# Substitutions in a minibinder against L-rhamnose mutarotase

A tryptophan on one helix of bacterial L-rhamnose mutarotase offers its broad aromatic ring to a binding partner. The site also includes neighbouring acidic residues, a hydrophobic patch, a cluster of amide side chains and an arginine-proline-glycine loop. The binder is a 73-residue miniprotein. All structures and outcomes here are computed predictions, with no affinity measurements behind them.

Target sequence: MPRYCLALDLKDDPQLIEKYKQHHALENFWPEINRNIRRAGVLDMEIYLFGNRMFMIMEVDDTFSFERMNEINQDPKSVEWEDLMWGFQQAVPGTRPGEKWAPMERVFKLP

Starting binder: GKPLSPQQEAYLKRGEKEFELAKAEAKEMKDPKELEEYKLIFAFNNSSEPTGRLAKAFAKFADPLIAELKAQQ

Structure prediction before any mutation:
Amino acid sequence: MPRYCLALDLKDDPQLIEKYKQHHALENFWPEINRNIRRAGVLDMEIYLFGNRMFMIMEVDDTFSFERMNEINQDPKSVEWEDLMWGFQQAVPGTRPGEKWAPMERVFKLP
Amino acid sequence: GKPLSPQQEAYLKRGEKEFELAKAEAKEMKDPKELEEYKLIFAFNNSSEPTGRLAKAFAKFADPLIAELKAQQ
């Protein structure tokens, strides 16, 4: 079961960080975004926060691809969600241009 | 089609700057596998409008470079 591990920062503002967390509380999270994530073949997704740095881990099935996720994200609700998220997010320093959620290098796996 | 809001225009301008930098980065890459991954991750991070058009443009830019790198192997 493939996993993708990605990093992204939040703008370092406690009020923005708190509001970001509120958008991801289950009672506030948009059901259309949840559906689109699942339709892309994502079986599970968690986001962890330390200071202003986030870690996302997502586990995917064999139907998943970034191309498929991109097609699904043409949905107007996904567009609206991403526009909202940009207000809170910033790239981790040193990431490649355009890699907002940046892939992380695995430096160890227990044999 | 539909005009962008001022917020969407600001977001697109930021994305266009990133796109120009991404093209410069892609030109310096030597590993076709790495550039393929960059193309896909760029598209993932720019999958929605207004920047979705930039993901398509980046793929058009990167694909000939990837093909050239593969031919050199």

In the starting model, binder helix 1 contacts target W86 and the target loop at R96 to G98. Helix 2 meets the same loop and target F66, M69 and W101, and the following binder loop reaches target N70, N73 and Q74. Each round is compared with the parent, the best design up to that point. Residues belong to the binder unless marked as the target's.

## 1. E18K

E18K is a predicted regression from the parent. E18, on helix 1, hydrogen bonds to the backbone of target G98, whereas the lysine variant cannot be placed reliably. A longer, positive side chain may suit this arginine-bearing loop poorly.

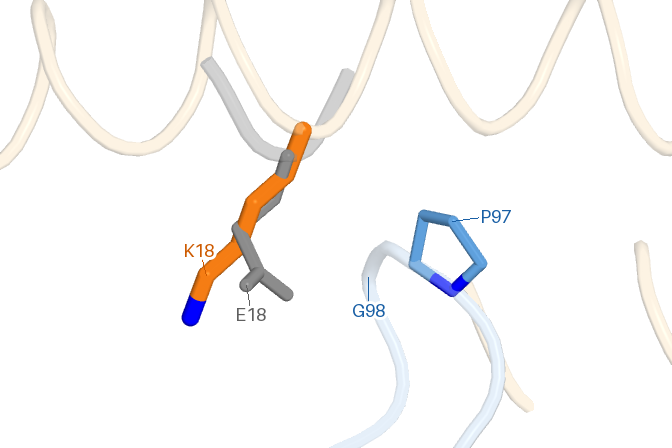
E18K near target P97 and G98, with the old side chain in gray, the new one in orange and target residues in blue. These views use one predicted model apiece and draw its polar contacts as dashes; the text goes by what most predictions agree on, which may be fewer bonds.

## 2. A22Y + S48A

The A22Y + S48A form is predicted to perform far worse than the parent. A22 on helix 1 only grazes target P97, while loop residue S48 hydrogen bonds to the backbone of target N73 and rests against target V79 and E82. No dependable pose emerges. Crowding by tyrosine, loss of the serine hydroxyl or both could be responsible.

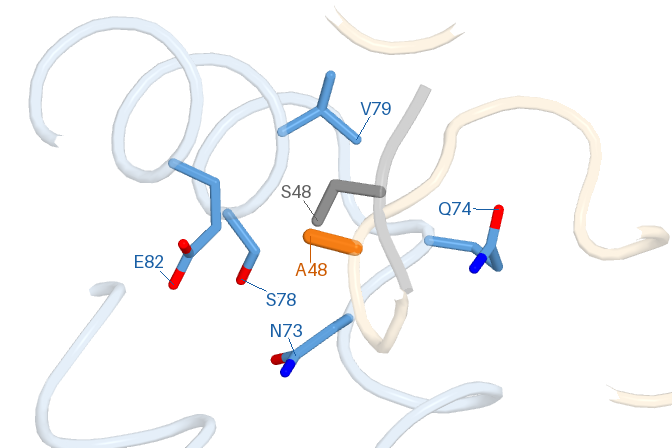
S48A with target N73, Q74, S78, V79 and E82.

## 3. E18W

E18W reduces predicted binding. Tryptophan replaces the glutamate that bonds to target G98, and the binder's placement again becomes uncertain. A large, rigid ring is plausibly hard to fit so close to the target backbone.

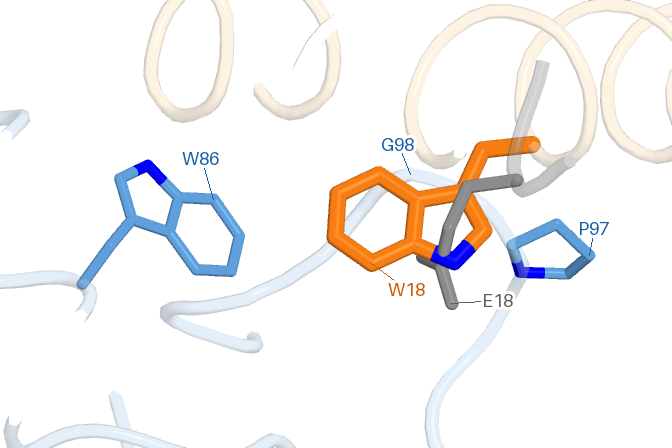
E18W with target W86, P97 and G98.

## 4. Y38N + I41L

Here Y38N + I41L is examined, and modelled binding is greatly diminished. On the parent's helix 2, Y38 lies against target R96 and E99 and hydrogen bonds to the backbone of target P97, while I41 contacts target F66, E99 and P103. The variant has no trustworthy pose. Asparagine probably lacks the reach of tyrosine, although its effect cannot be separated from that of leucine.

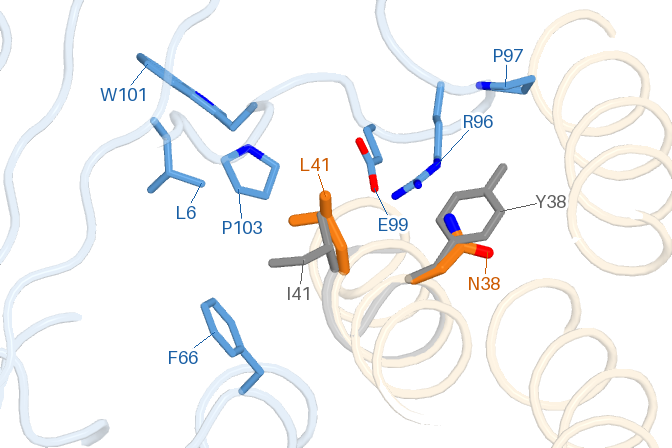
Y38N + I41L laid onto the parent's pose, with target residues including F66, R96, P97, E99 and P103.

## 5. Y11R

The predicted grip of the Y11R variant on the target tightens. Y11 on helix 1 leans against target W86. Arginine keeps that contact and adds a salt bridge to target D83, so it appears to suit both the ring and the nearby acid. Elsewhere, N45 gains a hydrogen bond to the backbone of target K100, and S48 loses contact with target E82. Y11R is carried forward.

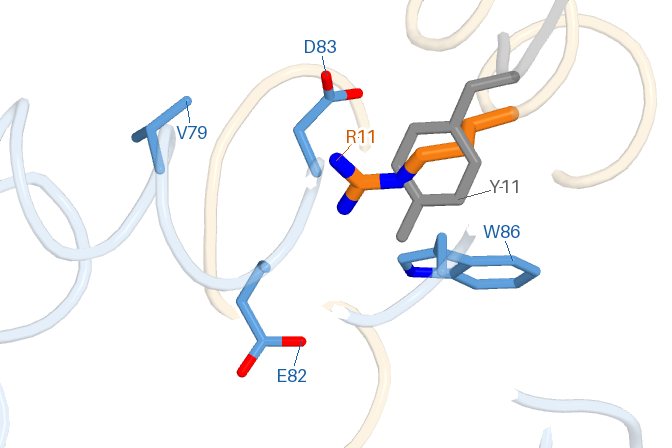
Y11R with target V79, E82, D83 and W86.

## 6. E18Q

For E18Q, computed affinity roughly matches the parent's. In this parent E18 touches target P97 and G98; glutamine keeps the proline contact and hydrogen bonds to the glycine backbone. Together with the lysine and tryptophan results, this suggests that moderate size and polarity matter more than negative charge. E18 stays.

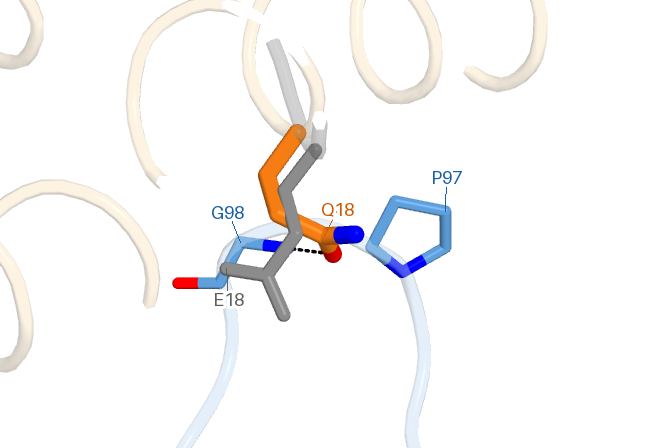
E18Q with target P97 and G98.

## 7. E25I

E25I brings essentially no predicted change from the parent. This helix 1 position trades its packing and salt bridge with target R96 for contact with target P97, and M29 also leaves target R96. Either the new nonpolar contact compensates or the salt bridge contributes little. The substitution is not retained.

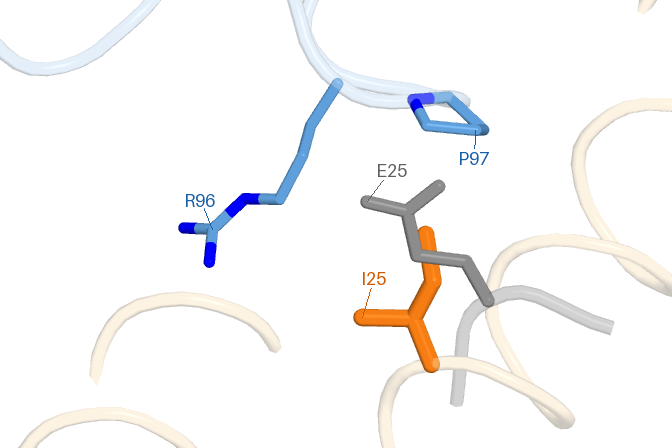
E25I with target R96 and P97.

## 8. S47L

The S47L form is expected to perform worse than the parent. Loop residue S47 sits against target N70 and hydrogen bonds to target N73 and, through its own backbone, target Q74. Leucine holds no stable contact, and N46 loses its bond to target G98. The amide cluster seems poorly suited to a bulky nonpolar group.

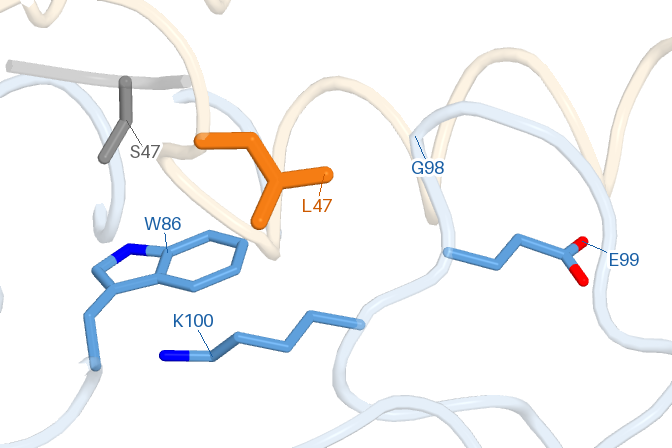
S47L, with the parent laid onto the new pose, near target W86, G98, E99 and K100.

## 9. I41M

I41M boosts predicted binding. Methionine preserves the isoleucine's contacts with target E99 and P103 and also reaches L6 on a target strand, probably because its unbranched chain extends farther into the hydrophobic patch. Meanwhile, E37 replaces E34 in a salt bridge with target R96. I41M joins Y11R in the parent.

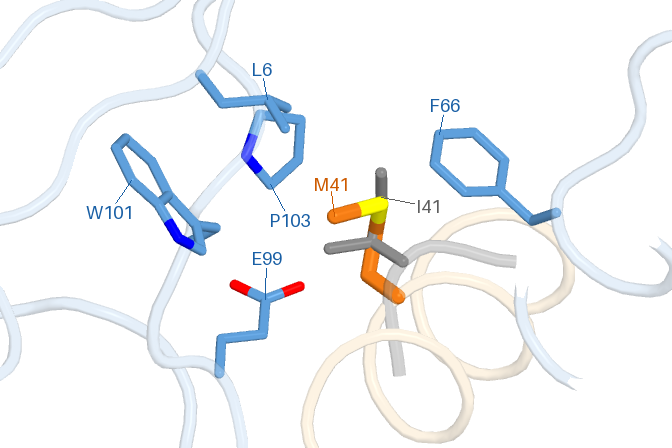
I41M with target L6, F66, E99, W101 and P103.

## 10. L21V

With L21V, modelled binding is diminished. Both side chains touch target P97 from helix 1, though the shorter valine may cover it less well. Q8 loses a hydrogen bond to target D83 and contacts around target R96 rearrange, but these mixed changes give no clear explanation.

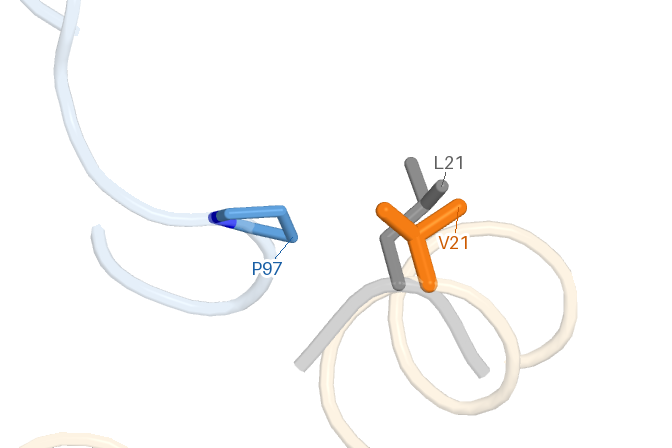
L21V with target P97.

## 11. R11H

The R11H variant's predicted hold on the target loosens. Histidine touches target W86 and hydrogen bonds to it, but target D83 loses both its salt bridge with R11 and its bond with Q8. A shorter, mostly neutral side chain apparently cannot replace arginine beside this acid.

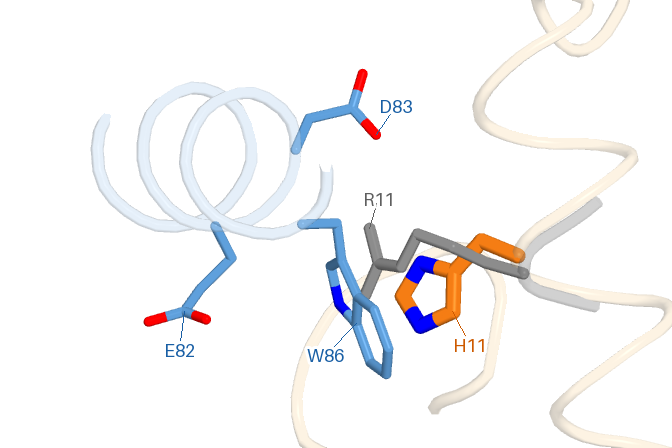
R11H with target E82, D83 and W86.

## 12. M41H + S47E

For M41H + S47E, computed affinity falls far below the parent's. Histidine hydrogen bonds to target E99 but gives up target L6. Position 47 leaves target N70 and Q74 for target W86 and a salt bridge with target K100. The pose shifts, and R11 loses target W86. The new polar contacts may therefore reflect a displaced binder, and neither substitution can be blamed alone.

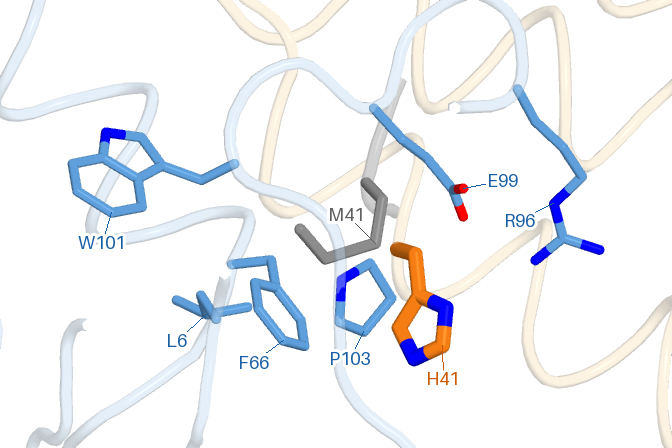
M41H with target L6, F66, R96, E99, W101 and P103.

## 13. R11A

R11A is a predicted step down from the parent. Alanine keeps neither the salt bridge to target D83 nor the contact with target W86, and Q8 again loses its hydrogen bond. This supports the inference that arginine's length and charge are both useful here.

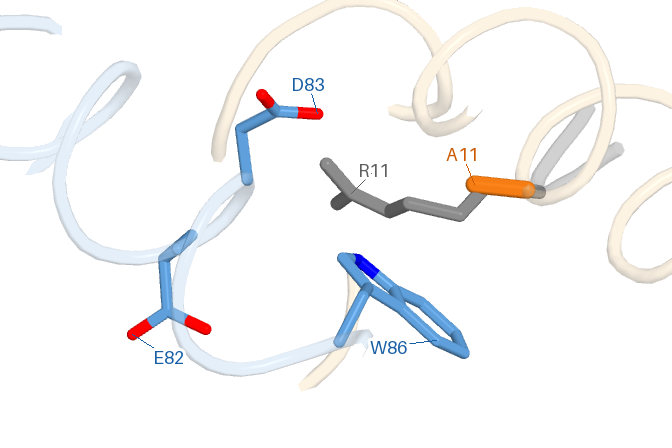
R11A with target E82, D83 and W86.

## 14. Q8H + F42S

The Q8H + F42S form is modelled to perform far worse than the parent. Q8 on helix 1 hydrogen bonds to target D83, and F42 on helix 2 covers target G98. Their replacements only brush the target, and hydrogen bonds from N46 and S47 also disappear. Glycine leaves backbone exposed that a ring may cover better than serine, but the two effects are not separated.

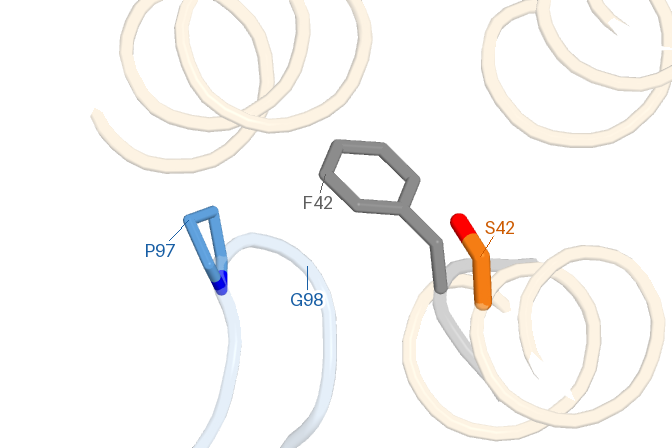
F42S with target P97 and G98.

## 15. L21V + M41Y

L21V + M41Y leaves predicted binding about as it was. V21 still touches target P97, while tyrosine keeps the methionine's partners and adds target F66. Because L21V alone is unfavorable in this same parent, the aromatic ring plausibly offsets its cost. Neither substitution is carried forward.

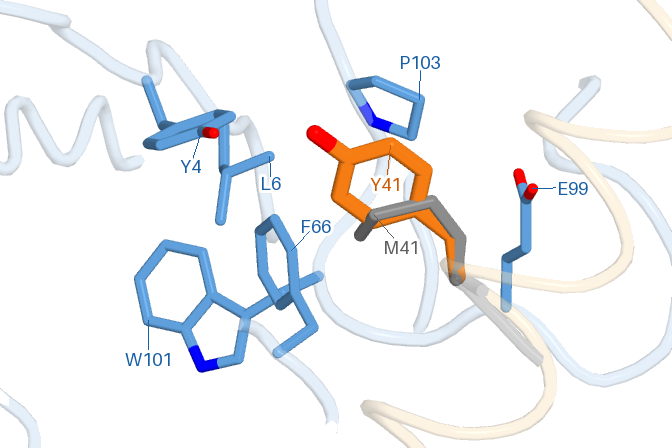
M41Y with target Y4, L6, F66, E99, W101 and P103.

## 16. F44M + E49D

This round examines F44M + E49D, which weakens modelled binding. F44 on helix 2 nestles against target L6, F66, M69 and W101, and methionine keeps all but the tryptophan. In the binder loop, E49 skims target V79, whereas aspartate has no lasting contact. Lost aromatic packing is a likely cause, though it is not tested alone.

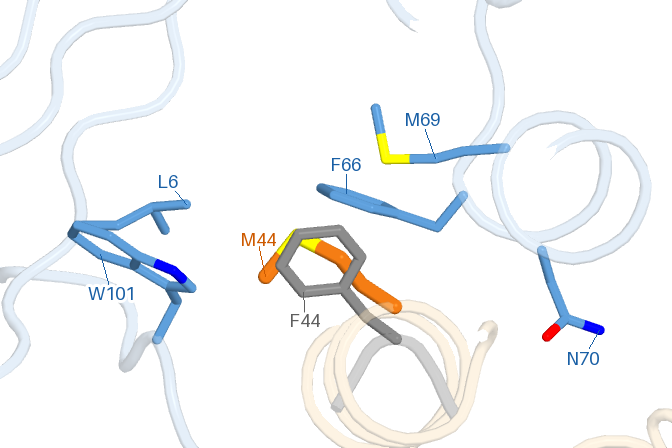
F44M with target L6, F66, M69, N70 and W101.

## 17. R14D + A43I

The computed grip of the R14D + A43I variant tightens. On helix 2, A43 scarcely reaches target N70, whereas isoleucine settles against target F66. On helix 1, position 14 still touches target W86 despite the charge reversal, and Q7 and A10 now join it. Broader packing at either aromatic residue may outweigh the loss of the Q8 hydrogen bond and the E37 salt bridge. Both substitutions enter the parent.

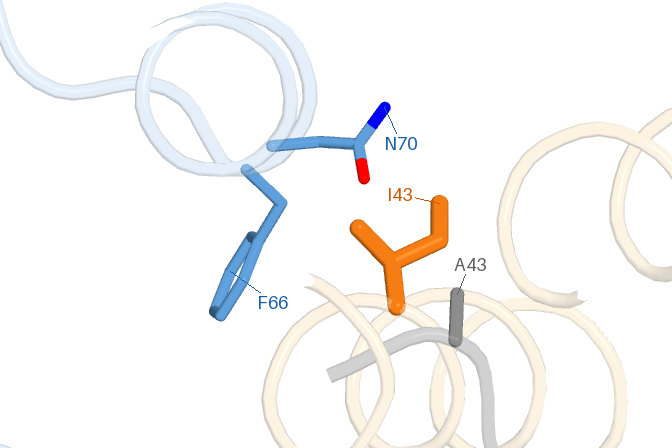
A43I with target F66 and N70.

## 18. S47A + G52N

For S47A + G52N, predicted affinity decreases relative to the parent. Alanine keeps the backbone bond to target Q74 and touches target N73, but loses the serine's hydrogen bond to target N70. Loop position 52, previously in marginal contact with target Q74, now bonds to target N70 and Q74. These gains may not repay the missing hydroxyl, the lost glycine flexibility or the reduced packing by A10 and R11.

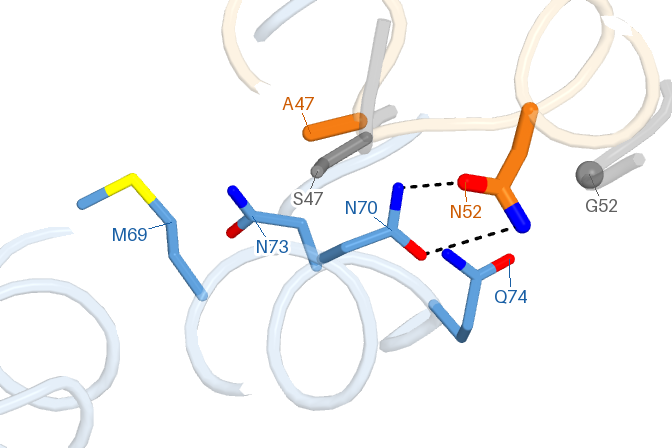
S47A + G52N with target M69, N70, N73 and Q74.

## The top-ranked design and what the target favors

The best design in the series is that of round 17, Y11R + R14D + I41M + A43I. It is predicted to bind far better than the start, and its interface is modelled with confidence.

Final binder: GKPLSPQQEARLKDGEKEFELAKAEAKEMKDPKELEEYKLMFIFNNSSEPTGRLAKAFAKFADPLIAELKAQQ

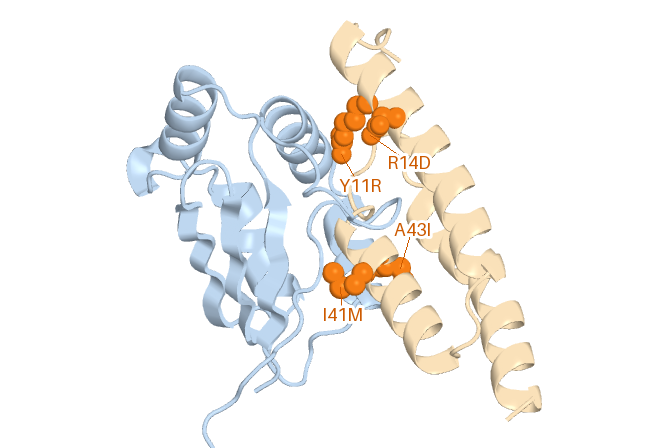
The final complex, with the target in pale blue, the binder in pale orange and side chains that differ from the start as orange spheres.

On helix 1, the predictions favor arginine at position 11, beside target E82, D83 and W86, although the final model shows packing there without the salt bridge. Q7, A10 and D14 also surround that tryptophan. Against target P97 and G98, they favor glutamate or glutamine at 18 and leucine over valine at 21.

On helix 2, they favor methionine, or possibly tyrosine, at 41. Paired substitutions also support aromatic residues at 38, 42 and 44 and isoleucine at 43. N45 and N46 bond to the target backbone but are not varied. In the following loop, small polar serine is favored at 47 and, less certainly, at 48.

The predictions argue against lysine or tryptophan at 18, leucine or probably glutamate at 47, and tyrosine, histidine or alanine at 11. They also caution against giving up established packing for extra hydrogen bonds or salt bridges, since several variants gain such bonds yet are expected to bind less well.